# Side-chain changes in a minibinder for a DUF4142 protein

The surface that the binder covered in its starting model was largely helical, with leucine, isoleucine and alanine side chains lying among charged and polar ones. It belonged to a DUF4142 domain-containing protein from the FCB group of bacteria, and the sequence used may be just one domain of that protein.

Target sequence: MKAVLHALWPVFLLVSVGCGDDNPNDPSDAIVIYFDQIALLDTEENRLFDAIAITRNLAIAGTTAEGLEAYGDLRGRIVDFSQTITSIAAPSEVSATHQRWIRVWQLRLEHVDLSIQAINQGIDADLIIQADTKLNESNVLRAQVQQELEDTFSR

Starting minibinder, 86 residues: SYNVSPEELKEAFRFLYAFLKAKGVSLLEFLEELVRASDEEFEEIMEKLISEAKEEFGLSEKQVDGLYKVKEVLRYVVEQFRKEQQ

Computed backbone of the complex, before any changes:
């Protein structure tokens, strides 16, 4: 899963910038407001995705304490981000897609929790495999979310 | 390349944690900075950190060797991340 799957959003940003009269009671304005809101989260989402890879690499290269410290910090940031995306009001047109986006970050949190558990249980190989399965599943789902949002935006 | 036992490496990471915590920076935040840095910036950041930690904690030569082993570990982390981006 390369950064290309997480690159952005530039089309949404260009269209959203300079939009005129937004009225949340108008359904077409609600979708514009939604895209504006989620576009603001793009940088933090990309940083969190990178942080997962960085933390996995540290856990491999460092000691048990380094892995746990880094995963603990990462976990807190993922919880905060998940709460942020959950708080966004998704118009009915993208409601299912938005729920899948929330699920992406639930899977990434599960990856972190399984990784912490694996470390605490002496680097349990089965738990590492389960953790990586959750991460891979989340990456596939995030690509689906991206495609669905792009398809909606283009309508 | 540094002849550092696992216990000495663990202690060196404790010094790093304490130093970063005093500056309000987590290890992960620090690593995020390192992955964005050029190779030259990585060297400058790590050399400055080791020098300041030595002065602040009064580290022995062996403890400083431990921090240089930490630098090697963090370089590995940065290099693996960059490979994954390609």
């Amino acid at each position: 899963m390369k950064a290309v799957l997480h690159a952005l959003w530039p089309v949404f940003l260009l269209v959203s910038v300079g939009c005129g009269d937004d009225n949340p009671n108008d359904p077409s304005d609600a979708i514009v407001i939604y895209f504006d809101q989620i576009a603001l989260l793009d940088t933090e989402e990309n940083r969190l995705f990178d942080a997962i890879a960085i933390t996995r690499n540290l856990a491999i290269a460092g000691t048990t304490a380094e892995g746990l410290e880094a995963y603990g910090d990462l976990r807190g940031r993922i919880v905060d981000f998940s709460q942020t995306i959950t708080s966004i009001a998704a118009p009915s047109e993208v409601s299912a897609t938005h729920q899948r986006w929330i699920r992406v970050w639930q899977l990434r949190l599960e990856h972190v929790d399984l990784s912490i558990q694996a470390i605490n249980q002496g680097i349990d190989a089965d738990l590492i495999i389960q953790a990586d399965t959750k991460l891979n599943e989340s990456n596939v789902l995030r690509a689906q979310v991206q495609q669905e949002l792009e398809d909606t935006f283009s309508r | 390349s540094y002849n550092v036992s696992p216990e000495e490496l663990k202690e060196a990471f404790r010094f790093l944690y304490a130093f970063l915590k005093a500056k309000g920076v987590s290890l992960l935040e620090f690593l995020e900075e390192l992955v964005r840095a050029s190779d030259e910036e990585f060297e400058e950041i790590m050399e400055k950190l080791i020098s300041e930690a030595k002065e602040e904690f009064g580290l022995s030569e062996k403890q400083v060797d431990g921090l240089y082993k930490v630098k090697e570990v963090l370089r590995y982390v940065v290099e693996q991340f960059r490979k994954e981006q390609q």

Binder helices 2 and 4 lay against the target around Ile54 and Leu58, while helix 1 reached the target's Glu66 and Glu69. Each mutant was made from the current lead, the best design up to that point, and compared with it.

Every structure here was computed rather than measured, as was the interface score behind each reported effect.

## Helices 2 and 4 against the target helix

The first mutant, Phe81Glu in binder helix 4, was far inferior to the starting design by the score. The phenylalanine ring had rested on the target's Asp50, Ala53 and Ile54, and with glutamate the binder could not be placed reliably. The change probably removed useful nonpolar cover while bringing a negative charge close to Asp50.

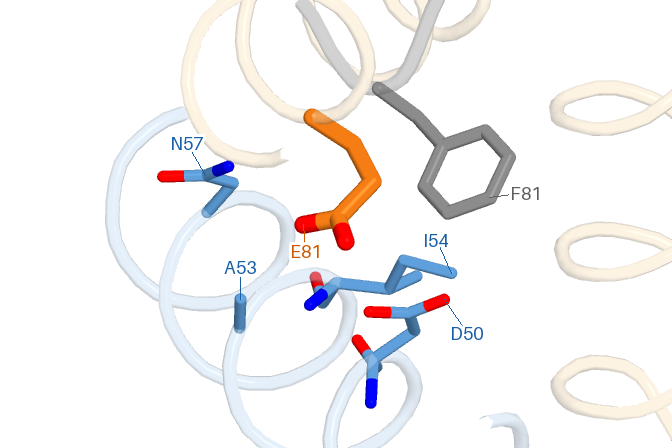
Phe81Glu is shown beside target Asp50, Ala53, Ile54 and Asn57, with the old side chain gray, the new one orange and the target's residues blue. In every panel, a dashed line is a polar contact in that particular model; only those that persist from model to model count as bonds in the text.

Leu31Ala, in helix 2, was expected to hurt binding severely. Leucine had touched both Ile54 and Leu58 of the target, and no dependable complex emerged with alanine. A lone methyl group presumably could not reach these two hydrophobic side chains.

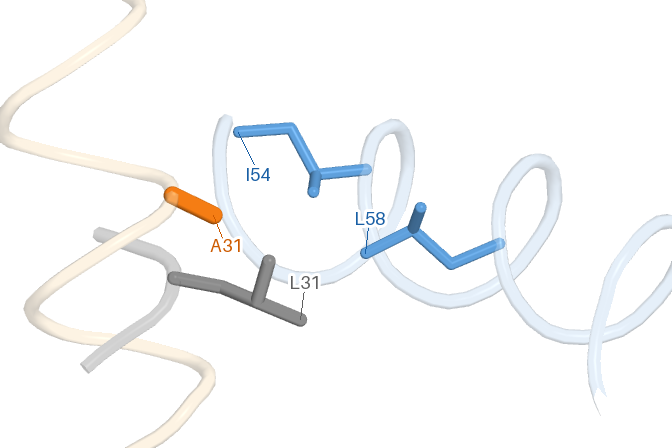
Leu31Ala is shown with target Ile54 and Leu58.

Farther along helix 2, Arg36Asp was inferior by the score. Arg36 had sat near the target's Arg47, so reversing its charge might have turned repulsion into attraction. Instead, the binder's position became uncertain, a result the contacts did not explain. A nearby like charge was evidently not enough to identify a useful change.

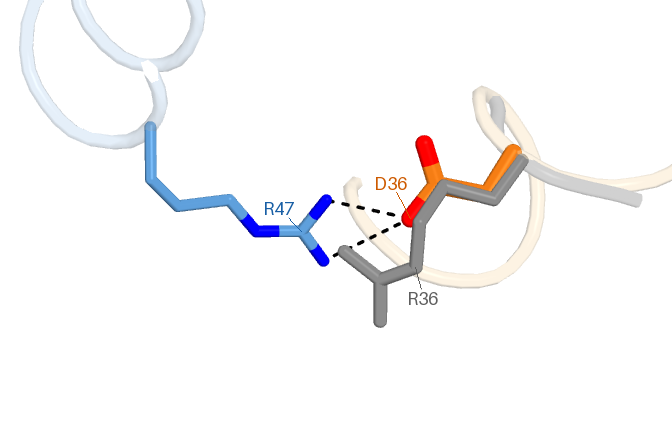
Arg36Asp is shown with target Arg47.

The score rated Val77Asp, in helix 4, far inferior. Valine had nestled against the target's Asn57 and Leu58, whereas the mutant had no well-defined placement. Burying a carboxylate beside a leucine costs it favorable interactions with water, which may account for the loss.

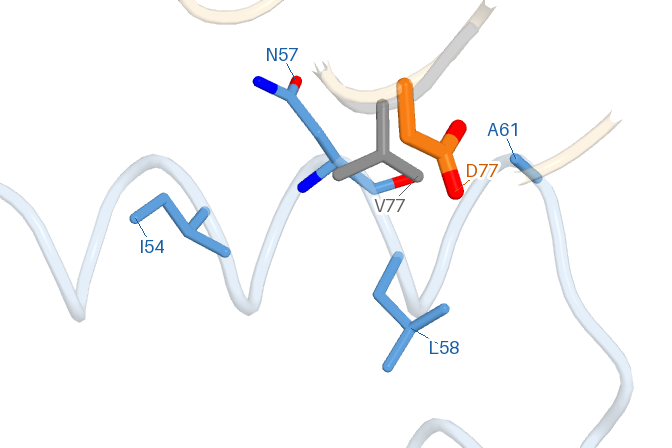
Val77Asp is overlaid on the earlier design's pose, with target Ile54, Asn57, Leu58 and Ala61.

## Helix 1 and the middle of the interface

One mutant combined Phe13Ala in helix 1, Glu55Ala in helix 3 and Lys83Ala in helix 4, and it was expected to hurt greatly. Only Phe13 had made a steady contact, with the target's Glu66, and the mutant's docking was unresolved. Blaming the lost ring would have been premature, since the other two changes could have affected the binder's own fold or charge.

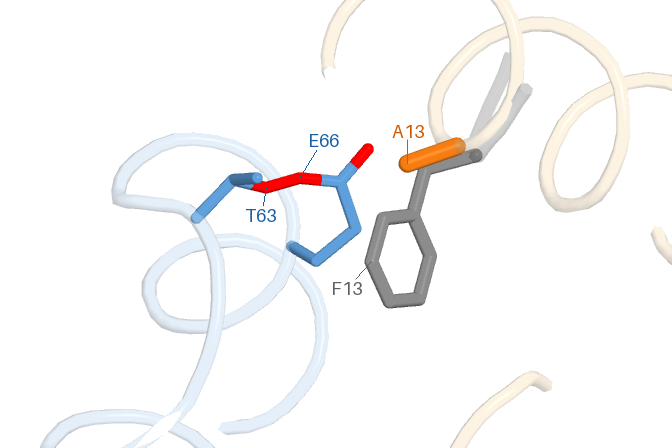
Phe13Ala is shown with target Thr63 and Glu66.

Leu31Tyr, in helix 2, was far inferior by the score. Leucine's fit against target Ile54 and Leu58 gave way to an uncertain arrangement of the two chains. Tyrosine was perhaps too bulky for the space, and its hydroxyl would have found no partner in those two side chains.

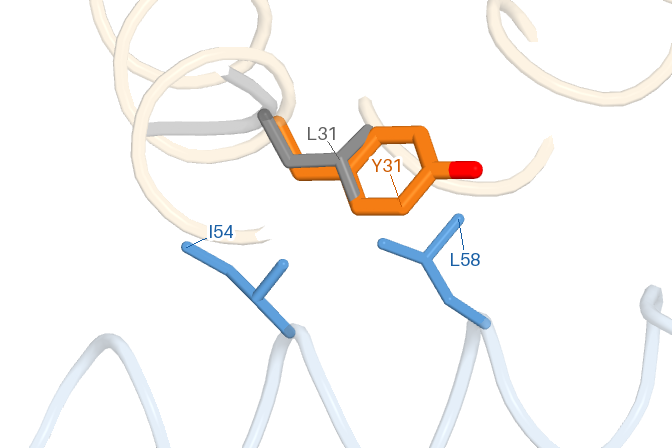
Leu31Tyr is shown with target Ile54 and Leu58.

Tyr17Ile, in helix 1, was far superior by the score and became the current lead. Tyrosine had leaned on the target's Glu66 and Glu69 and formed a hydrogen bond to the Glu66 backbone. Isoleucine gave up that bond but still touched both residues. The compact side chain may have sat more comfortably against the glutamates' carbon stems, although the contacts alone did not explain so large a gain.

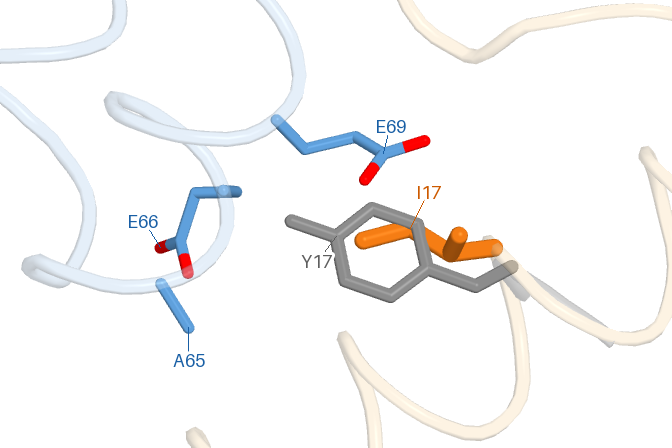
Tyr17Ile is shown with target Ala65, Glu66 and Glu69.

## Helix 2 and its neighbors

With Ile17 carried forward, Glu32Arg in helix 2 was expected to hurt badly. In the current lead, Glu32 formed a salt bridge with the target's Arg77, and in the starting design it had reached Arg47 as well. The mutant yielded no trustworthy complex, plausibly because it set a positive charge against both arginines.

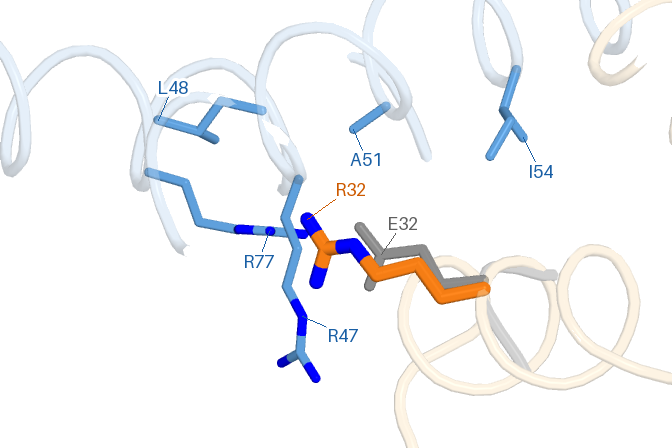
Glu32Arg is overlaid on the earlier design's pose, with target Arg47, Leu48, Ala51, Ile54 and Arg77.

By the score, Leu27Tyr near the start of helix 2 was far inferior. Leucine had fitted against the target's Leu58 and Glu66, but with tyrosine the binder found no convincing position. A long, rigid ring may have crowded a site that suited a branched aliphatic group.

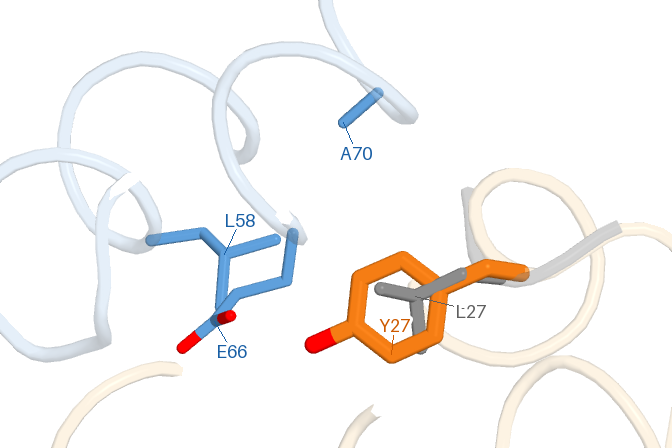
Leu27Tyr is overlaid on the earlier design's pose, with target Leu58, Glu66 and Ala70.

Ile17His, Leu28Tyr and Val77Phe, made together in helices 1, 2 and 4, were expected to hurt considerably. On the target, Ile17 had touched Glu66 and Glu69, Leu28 had touched Ala51 and Leu74, and Val77 had touched Asn57 and Leu58. None of these contacts could be assessed in the poorly defined complex. Three new rings might have disrupted the fit, but their separate effects were unknown.

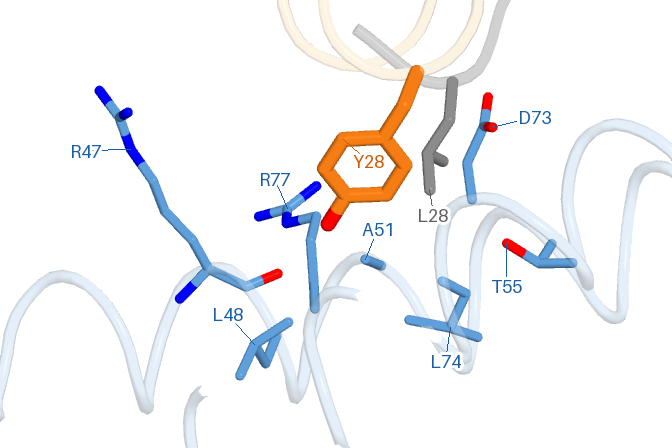
Leu28Tyr is overlaid on the earlier design's pose, with target Arg47, Leu48, Ala51, Thr55, Asp73, Leu74 and Arg77.

Leu31Phe, in helix 2, proved far inferior by the score. Once again, replacing the leucine that met target Ile54 and Leu58 left the docking in doubt. Phenylalanine has no hydroxyl, so polarity alone was unlikely to explain the earlier tyrosine result. Together with the alanine mutant, these results suggested that the site needed leucine's particular size and shape.

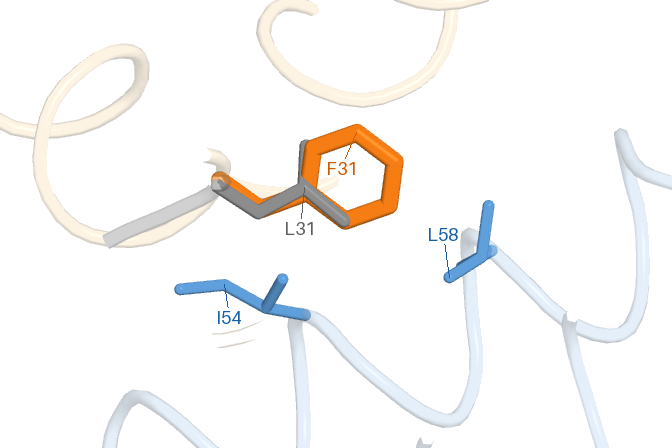
Leu31Phe is shown with target Ile54 and Leu58.

In helix 4, Phe81Leu was expected to hurt substantially. The ring had spanned the target's Asp50, Ala53 and Ile54, and the leucine mutant had no reliable orientation. Since an uncharged, hydrophobic replacement also fared poorly, the broad, flat face of phenylalanine probably mattered here.

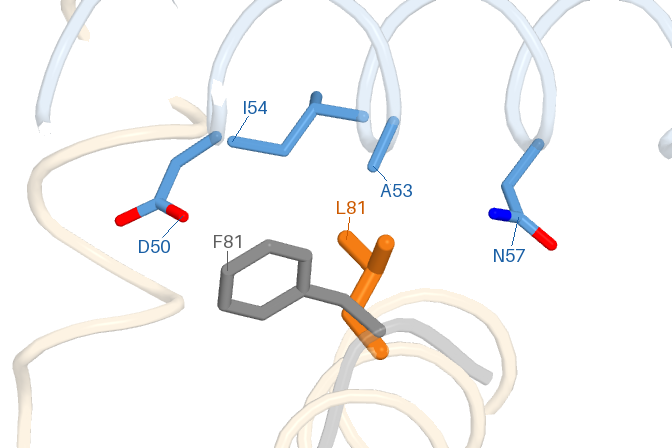
Phe81Leu is shown with target Asp50, Ala53, Ile54 and Asn57.

A mutant carrying Leu28Pro and Leu31Met in helix 2 and Phe81Ile in helix 4 was far inferior by the score. The original residues had covered the target's Asp50, Ala51, Ala53, Ile54, Leu58 and Leu74, and their replacements produced no credible complex. Proline can distort a helix, methionine is more flexible than leucine, and isoleucine lacks a ring. Any of these could have contributed.

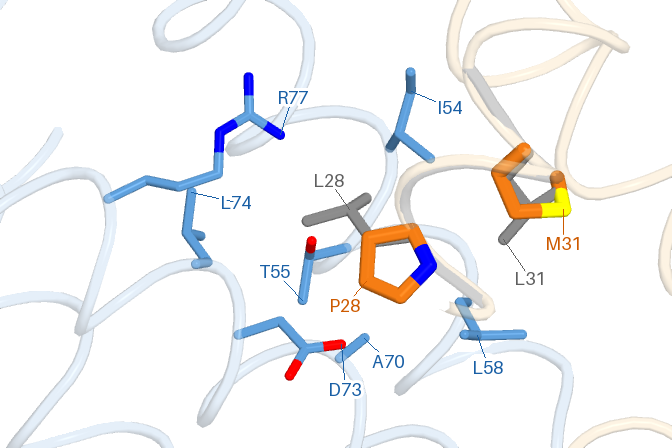
Leu28Pro and Leu31Met are overlaid on the earlier design's pose, with target Ile54, Thr55, Leu58, Ala70, Asp73, Leu74 and Arg77.

## Helix 1 by the target loop, and the helix 4 edge

Lys10Glu, in helix 1, was expected to help greatly, and this mutant became the current lead. Lysine had made no steady contact with the target, whereas glutamate touched Ala65, just beyond the loop formed by Gly62 and Thr63. The binder's Phe13 also gained a contact with target Leu58, suggesting that helix 1 had settled differently. Ala65 lies near the start of a target helix, where exposed backbone NH groups often welcome a negative charge, and that may have favored glutamate.

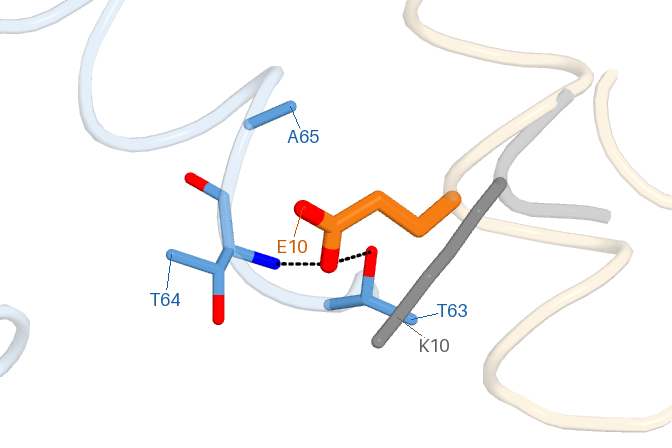
Lys10Glu is shown with target Thr63, Thr64 and Ala65.

The combination of Phe13Ala in helix 1 with Val73Thr and Glu84Gln in helix 4 was superior by the score, and all three were kept in the current lead. Phe13 had touched the target's Leu58 and Glu66, while Ala13 touched Thr63 and Glu66. Threonine, similar in shape to valine, stayed against target Ala61, and glutamine preserved the hydrogen bond to target Asn57 without the charge.

Elsewhere, the binder's Glu10 gained a hydrogen bond to the backbone of target Ala65, and Ile17 also came to rest on that alanine. A smaller residue at position 13 may have let helix 1 approach more closely, but no single change could be credited. Phe13Ala had also been part of a far inferior mutant, so its value had to be read together with the surrounding sequence.

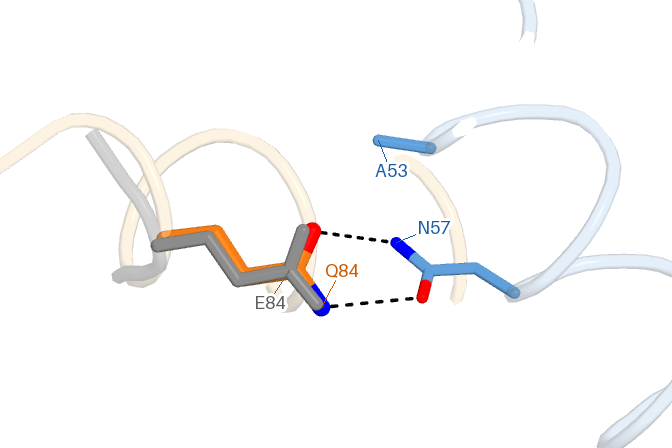
Glu84Gln is shown with target Ala53 and Asn57.

Glu10Lys and Ala13Phe in helix 1, joined by Phe81His in helix 4, gave a mutant that was inferior by the score and was set aside. Lys10 only grazed the target's Thr63, where Glu10 had bonded to the Ala65 backbone. Phe13 kept the contact with target Glu66 but not Thr63, and Ile17 lost its contact with Ala65. His81 still met target Asp50 and Ile54, though no longer Ala53.

Both regions thus lost contacts, and the decline could not be assigned to either. The complex nevertheless remained well defined with histidine at position 81, consistent with a preference for a ring there.

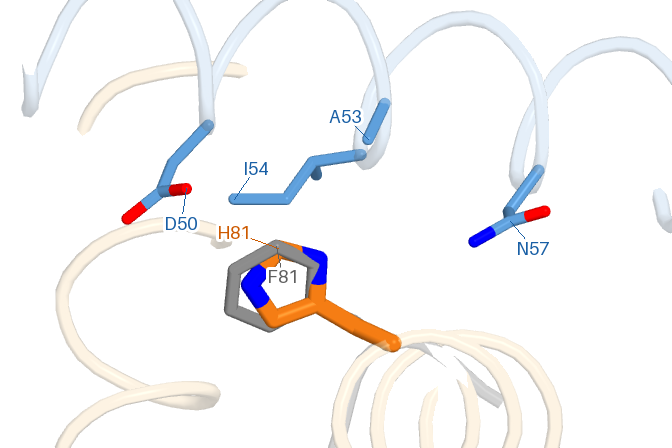
Phe81His is shown with target Asp50, Ala53, Ile54 and Asn57.

## The whole interface

The best design overall carried Lys10Glu, Phe13Ala, Tyr17Ile, Val73Thr and Glu84Gln. It was far superior to the starting design by the score, and its interface was predicted with confidence.

Final sequence: SYNVSPEELEEAARFLIAFLKAKGVSLLEFLEELVRASDEEFEEIMEKLISEAKEEFGLSEKQVDGLYKVKETLRYVVEQFRKQQQ

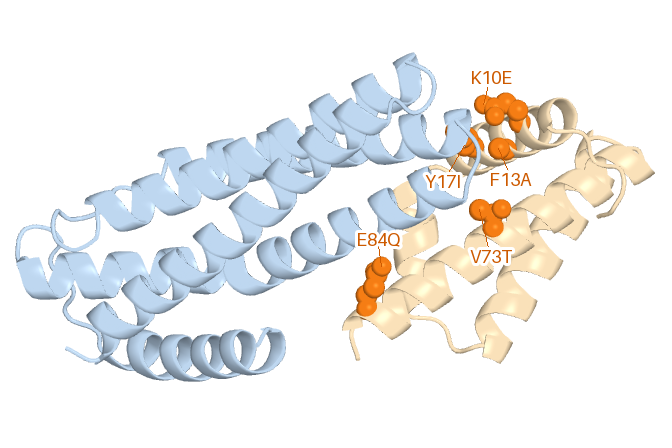
The whole final complex is shown with the target pale blue, the binder pale orange and the side chains that differ from the start as orange spheres.

The predictions favored a closely fitted hydrophobic center over the target's Ile54 and Leu58, built from binder Leu27, Leu31, Val77 and Phe81. Position 31 called for leucine and position 81 for a broad ring, with phenylalanine the best supported. Binder Leu28 and Val35 extended this center, though neither was changed alone.

Around the center, the predictions favored an acidic residue at binder position 32, facing target Arg47 and Arg77. On helix 1 they favored glutamate at position 10, by the Ala65 backbone, and isoleucine at 17, against Ala65, Glu66 and Glu69. Alanine at 13, threonine at 73 and glutamine at 84 were supported only as a set.

The changes to avoid, according to the predictions, were acids at binder positions 36, 77 and 81, arginine at 32, tyrosine at 27, leucine at 81, and either alanine or an aromatic ring at 31. In these models, the target favored a binder that kept its central packing intact and refined the fit along the edges.